# Mutating a nanobody against a DUF3263 protein

The target is a DUF3263 domain-containing protein from Mycobacteriaceae.

Target sequence: MLLQERETTMHLDWYDRGILTFVLGCATGAEPSNDASLAQFGITTPRVMRRFDAVLDAVRSHQFPLDDADLTLVHQAVDYRDHMPRTG

Starting nanobody, numbered sequentially along the chain: QVKLQQSGGGLVQPGGSLRLSCAASESVISTSTVGWYRQAPGNQRELVATILSYGIKLYADSVKGRFTISRDNAKNTVYLQMNNLEPGDTAVYYCNLKRPRSDGTIDSYWGQGTQVTVSS

This is the structural model for those sequences.
């Protein structure tokens, strides 16, 4: 098999795009409430935040060529995570 | 090493559906990146869908909304559900499993390929 892979722009699944946009919709330095997370995704906020982190880590480690919209979203999500206060 | 056995291809009319399967010989699906690639005659092979170790899924623009990748860890199998098939989806489909090793290299394994033909 002679393999020369075509570089294809990829899209995140709608669920994971939804996770990113939902978290980014919160006020600066805040996480979604459990009630909001349950209403939107049927899971608790800690699970939403774990998925958020996993999406960002996976995209960075695999370096998929994302379309411009998803790339912008990921950049915003990374910035949000990097400036998230943990403890006072 | 890891062997990947594919099944589920065939001939289908436009608008039809097929489900491809890729069964691994070892319990590695949950810790690996698995992708479905396709190659039509005269074209380069292209990635159409991938599922990462945490279940994160990505799709090529050409199949977005029509194809769904999934896995069943208990059966060591990854699936590609292909809906609303078009003649442009005609290709040999290959599953690929990428397994990171402790020394930092990545092992890559390919299934044998399965023909999907969409013909009016």
């Amino acid at each position: 098999m002679l393999l020369q892979e075509r570089e294809t722009t990829m899209h995140l699944d709608w669920y994971d795009r939804g996770i990113l946009t939902f978290v980014l919709g919160c006020a600066t330095g805040a996480e979604p409430s459990n009630d909001a997370s349950l209403a939107q995704f049927g899971i608790t906020t800690p699970r939403v935040m774990r998925r958020f982190d996993a999406v960002l880590d996976a995209v960075r480690s695999h370096q998929f060529p994302l379309d411009d919209a998803d790339l912008t979203l990921v950049h915003q999500a990374v910035d949000y995570r990097d400036h998230m206060p943990r403890t006072g | 090493q890891v062997k990947l056995q594919q099944s589920g291809g065939g001939l289908v009319q436009p608008g039809g559906s097929l489900r491809l399967s890729c069964a691994a010989s070892e319990s590695v699906i949950s810790t690996s990146t698995v992708g479905w690639y396709r190659q039509a005659p005269g074209n380069q092979r292209e990635l159409v869908a991938t599922i990462l170790s945490y279940g994160i899924k990505l799709y090529a623009d050409s199949v977005k909304g029509r194809f769904t990748i999934s896995r069943d860890n208990a059966k060591n199998t990854v699936y590609l559900q292909m809906n609303n098939l078009e003649p442009g989806d005609t290709a040999v489909y290959y599953c690929n499993l990428k397994r990171p090793r402790s020394d930092g290299t990545i092992d890559s394994y390919w299934g044998q390929g399965t023909q999907v033909t969409v013909s009016s």

All structures and outcomes here are computed, so treat them as likely but untested predictions.

## Round 1: I56L

I56, in the binder's CDR2 loop, rests against A54 and V55 on a target helix. The predicted consequence of I56L is much weaker binding.

The variant has no reliable placement on the target. Leucine only moves a branch one carbon outward, and the contacts don't explain why that costs so much in this design. I56 stays.

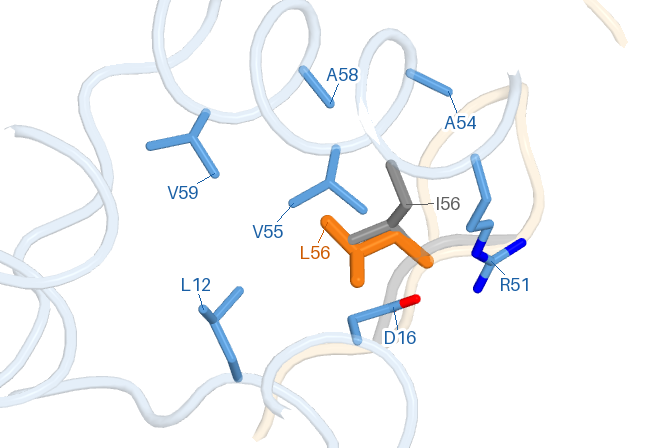
I56L near target A54 and V55, with the old side chain gray, the new one orange and target residues blue. Each close-up shows one of several predicted models, with close polar atoms joined by dashes; some don't hold up in repeat predictions, and the text doesn't count them.

## Round 2: Y54F+Y59L

In CDR2, the backbone of Y54 hydrogen-bonds to target R51, while Y59 pairs backbone to backbone with target H11 and touches D13. Predicted binding after Y54F+Y59L is better than that of the starting design, making this the current lead.

Those contacts survive, and L59 adds a hydrogen bond to H11. Binder D61 gains target T9 and D67, while binder T33 and R45 let go of target H62 and L3. The nanobody may sit more snugly along the target strand, but neither mutation can take sole credit.

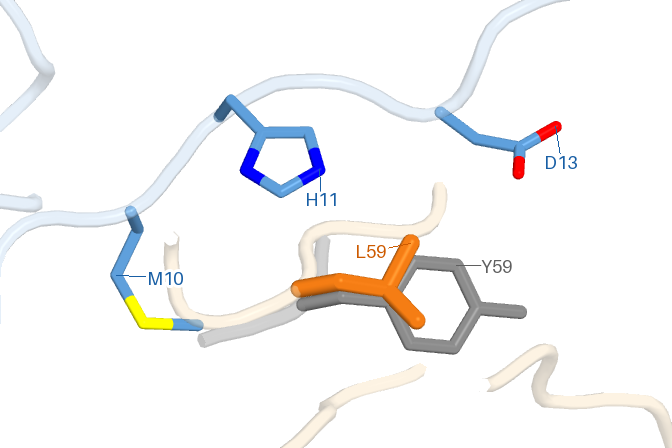
Y59L beside target M10, H11 and D13.

## Round 3: L52D+L58V

Both leucines are in CDR2: L52 touches target H62 and F64, and L58 touches M10, H11, L12 and F64. L52D+L58V is predicted to hurt binding badly and is dropped.

No convincing complex forms. A charge beside F64 and a shorter side chain against the greasy strand could each be responsible.

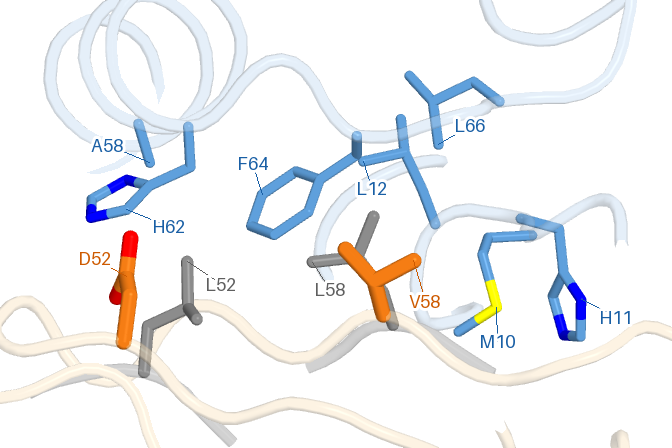
L52D+L58V near target M10, L12, H62 and F64.

## Round 4: L58N

This time L58, which bridges the target strand and F64, changes alone. The L58N variant is expected to bind far more weakly than the current lead.

Its position on the target is uncertain. Asparagine is close to leucine in size, but its amide probably finds few hydrogen-bond partners among methionine, leucine and phenylalanine side chains. L58 stays.

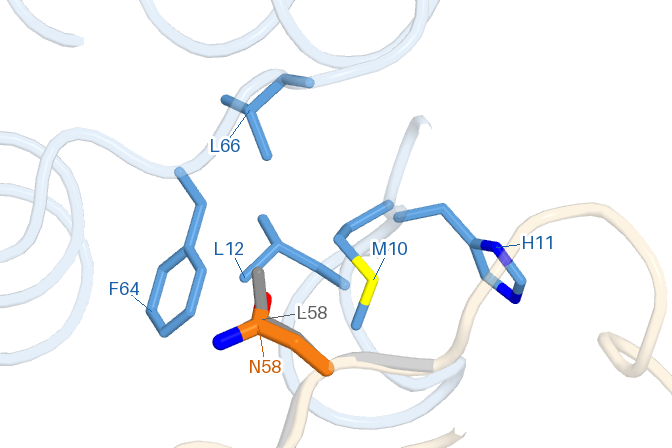
L58N laid onto the earlier design's pose, near target M10, L12 and F64.

## Round 5: I56V

Binder I56 still contacts target A54 and V55. The computed effect of I56V is weaker binding, so it is set aside.

Valine keeps V55 and trades A54 for D16, while binder L52 picks up target A58. With one carbon fewer, valine may fill the space against the helix less well.

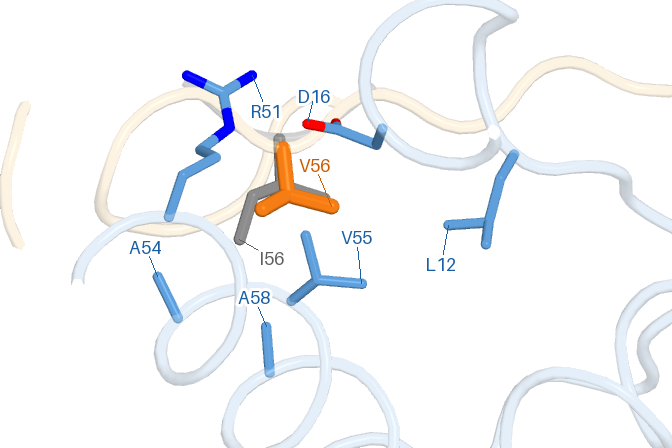
I56V near target D16, A54 and V55.

## Round 6: I56A+L59M

I56 leans on the target helix, and L59 holds target H11 and D13. Modelled binding after I56A+L59M is far worse than that of the current lead, and neither mutation is kept.

The variant finds no clear binding position. Alanine removes most of a hydrophobic side chain, a plausible cause, though methionine's share is unknown.

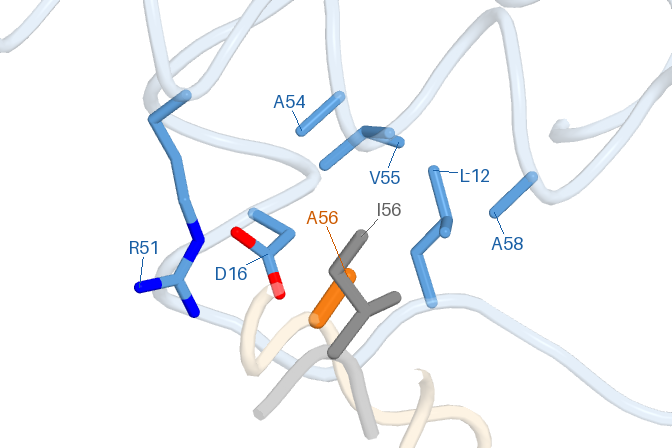
I56A near target D16, A54 and V55.

## Round 7: K98P

K98, in the binder's CDR3, has no lasting contact with the target. K98P is predicted to do heavy damage to binding and is discarded.

No dependable complex emerges, which direct contacts can't explain. Proline restricts the backbone and lacks an amide hydrogen, so it may disturb the nanobody's own structure.

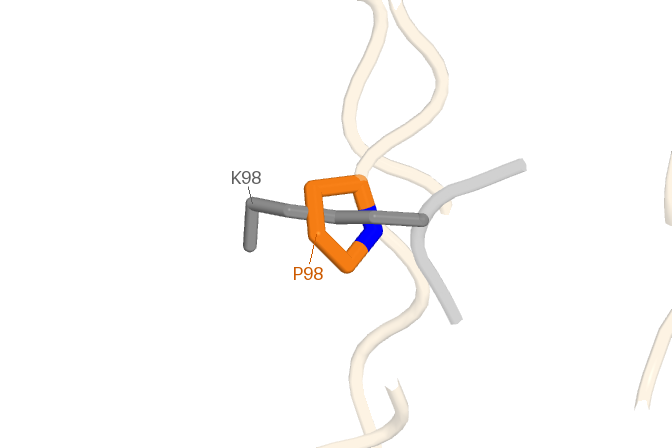
K98P, with no target residue close enough to draw.

## Round 8: G55E

G55 in CDR2 hydrogen-bonds to target R51 through its backbone. The G55E variant is a much weaker predicted binder than the current lead.

Glutamate might seem a natural partner for arginine, yet the variant has no settled pose. The loop may need glycine's backbone freedom, or lack room for a side chain. G55 stays.

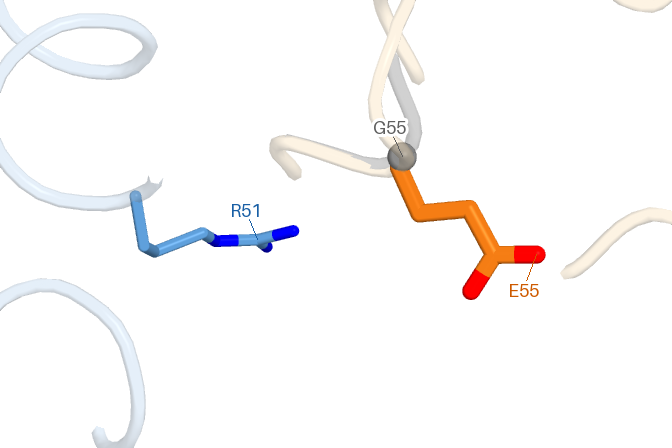
G55E beside target R51.

## Round 9: L58I

Binder L58 sits among target M10, H11, L12 and F64. The predicted result of L58I is stronger binding, and it joins Y54F+Y59L in the current lead.

Isoleucine gives up H11 but keeps the three hydrophobic partners. Binder D61 now touches target M10 and hydrogen-bonds to the backbone of H11. Isoleucine preserves leucine's size and greasiness, and its beta branch may suit the extended backbone here.

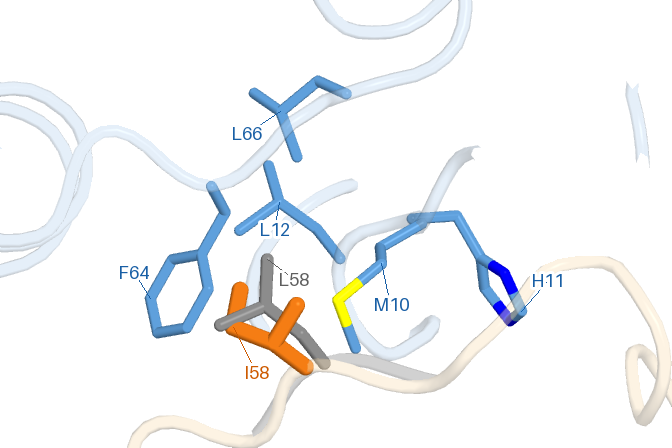
L58I among target M10, H11, L12 and F64.

## Round 10: I56W

In the current lead, I56 touches target D16 as well as A54 and V55. After I56W, computed binding is far worse.

The model cannot place this variant with any certainty. Tryptophan's rigid double ring is probably too bulky to fit against the helix, and the mutation is dropped.

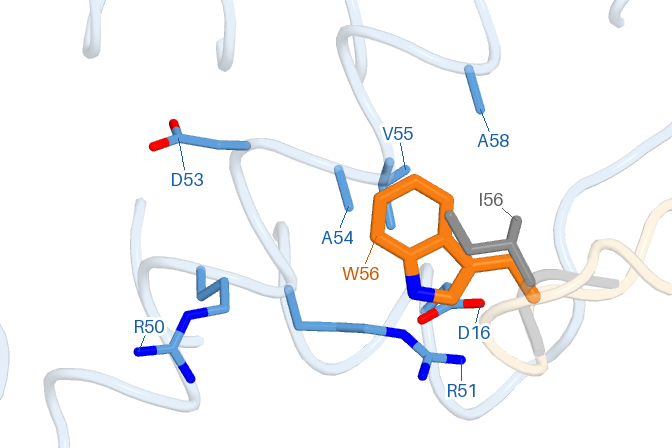
I56W laid onto the earlier design's pose, near target D16, R51, A54 and V55.

## Round 11: I56A

Now I56, with the same three target neighbors, becomes alanine without an accompanying mutation. The model has I56A hurting binding severely, so it is not kept.

Again there is no trustworthy pose. A lone methyl group likely leaves a gap beside target V55, suggesting that alanine could have accounted for round 6 by itself.

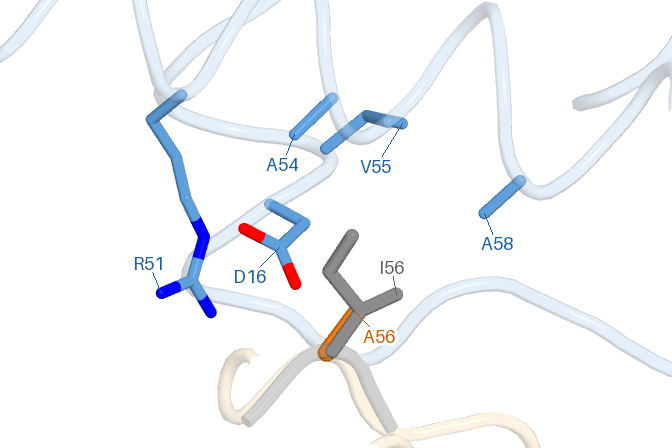
I56A laid onto the earlier design's pose, near target D16, A54 and V55.

## Round 12: L52R

Binder L52 lies against the rings of target H62 and F64. The L52R variant is predicted to bind far more weakly than the current lead.

It has no well-defined place on the target. Together with round 3, this suggests that the patch prefers a compact hydrophobic side chain to a charged one. L52 stays.

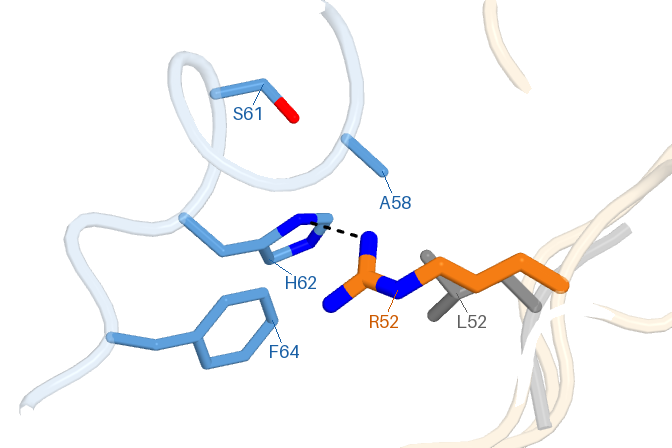
L52R near target H62 and F64.

## Round 13: I56L

The mutation from round 1 returns, now in a binder carrying Y54F+L58I+Y59L, where I56 touches target D16, A54 and V55. The predicted consequence is much stronger binding, and this becomes the current lead.

L56 keeps D16 and V55 but releases A54, while binder F54 gains packing against target R51, V55 and A58. Leucine's shape may let that ring settle onto the helix. The reversal from round 1 suggests a dependence on the intervening mutations, though which ones matter is unresolved.

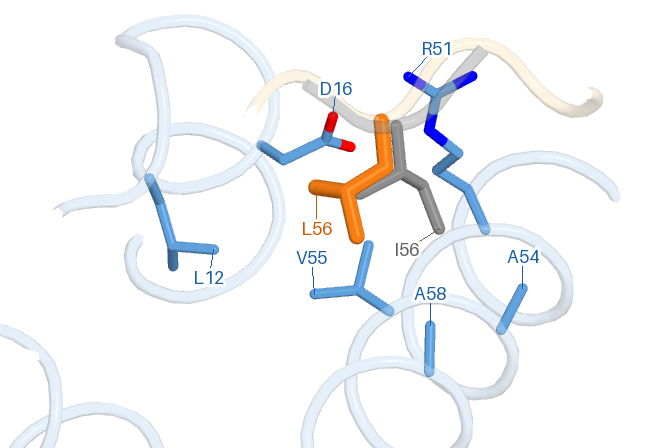
I56L near target D16, A54, V55 and A58.

## Round 14: G55A

Binder G55 still makes its backbone hydrogen bond to target R51. Expected binding after G55A is far worse than that of the current lead, so glycine remains.

One added methyl group leaves no credible pose. Since glutamate also fared poorly, the likely issue is backbone geometry or crowding rather than charge.

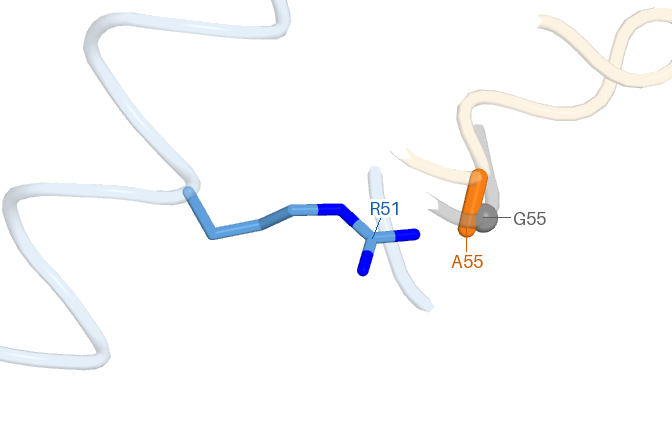
G55A beside target R51.

## Round 15: L59Q

The backbone of binder L59 hydrogen-bonds with target H11, and the residue also touches D13. L59Q is computed to hurt binding greatly and is left out.

Glutamine keeps the backbone bonds, rests against H11 and forms a hydrogen bond to D13, but binder D61 loses its bond to the H11 backbone. An exposed polar bond may be a poor trade for leucine's packing, though the contacts only partly explain so large a drop.

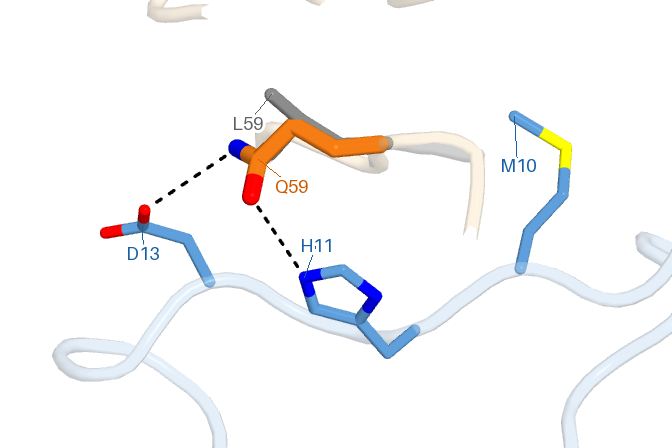
L59Q beside target M10, H11 and D13.

## Round 16: F54A

Binder F54 covers target R51, A54, V55 and A58, and its backbone hydrogen-bonds to R51. The F54A variant is a far weaker predicted binder than the current lead, and F54 stays.

No reliable complex remains. Alanine could still offer the backbone bond, so the missing ring is the likely cause.

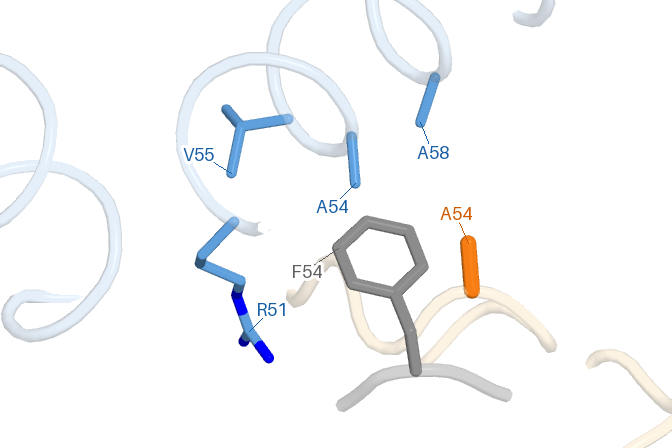
F54A near target R51, A54, V55 and A58.

## What this target wants

The best design is the round 13 variant, Y54F+I56L+L58I+Y59L. It is predicted to bind far better than the start, with a confidently modelled interface.

Final sequence: QVKLQQSGGGLVQPGGSLRLSCAASESVISTSTVGWYRQAPGNQRELVATILSFGLKILADSVKGRFTISRDNAKNTVYLQMNNLEPGDTAVYYCNLKRPRSDGTIDSYWGQGTQVTVSS

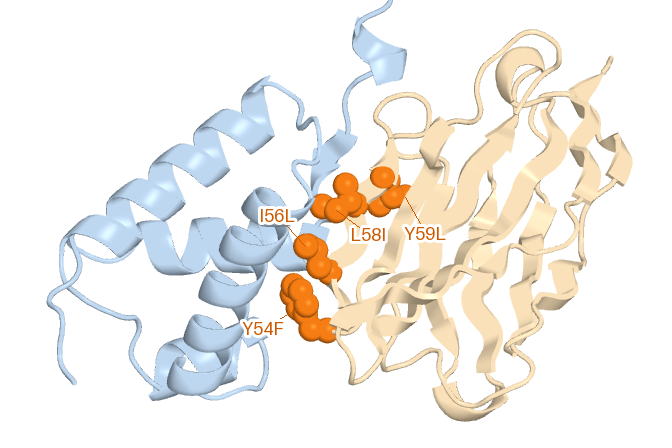
The final complex, with the target pale blue, the binder pale orange and the mutated side chains as orange spheres.

The predictions favor an interface carried by CDR2. Against the target helix, they favor an aromatic ring at binder position 54, glycine at 55 and a medium-sized aliphatic side chain at 56. Leucine does best there, but only with the other mutations in place.

Along the target strand, binder K57 and L59 pair their backbones with D13 and H11, and framework D61 extends the pairing to T9. Leucine is preferred to glutamine at 59. The target's hydrophobic M10, L12 and F64 suit isoleucine at binder position 58, while H62 and F64 suit leucine at 52.

The predictions argue against charge at 52, a polar side chain at 58, much smaller or larger residues at 56, removing the ring at 54, replacing G55, and proline at 98.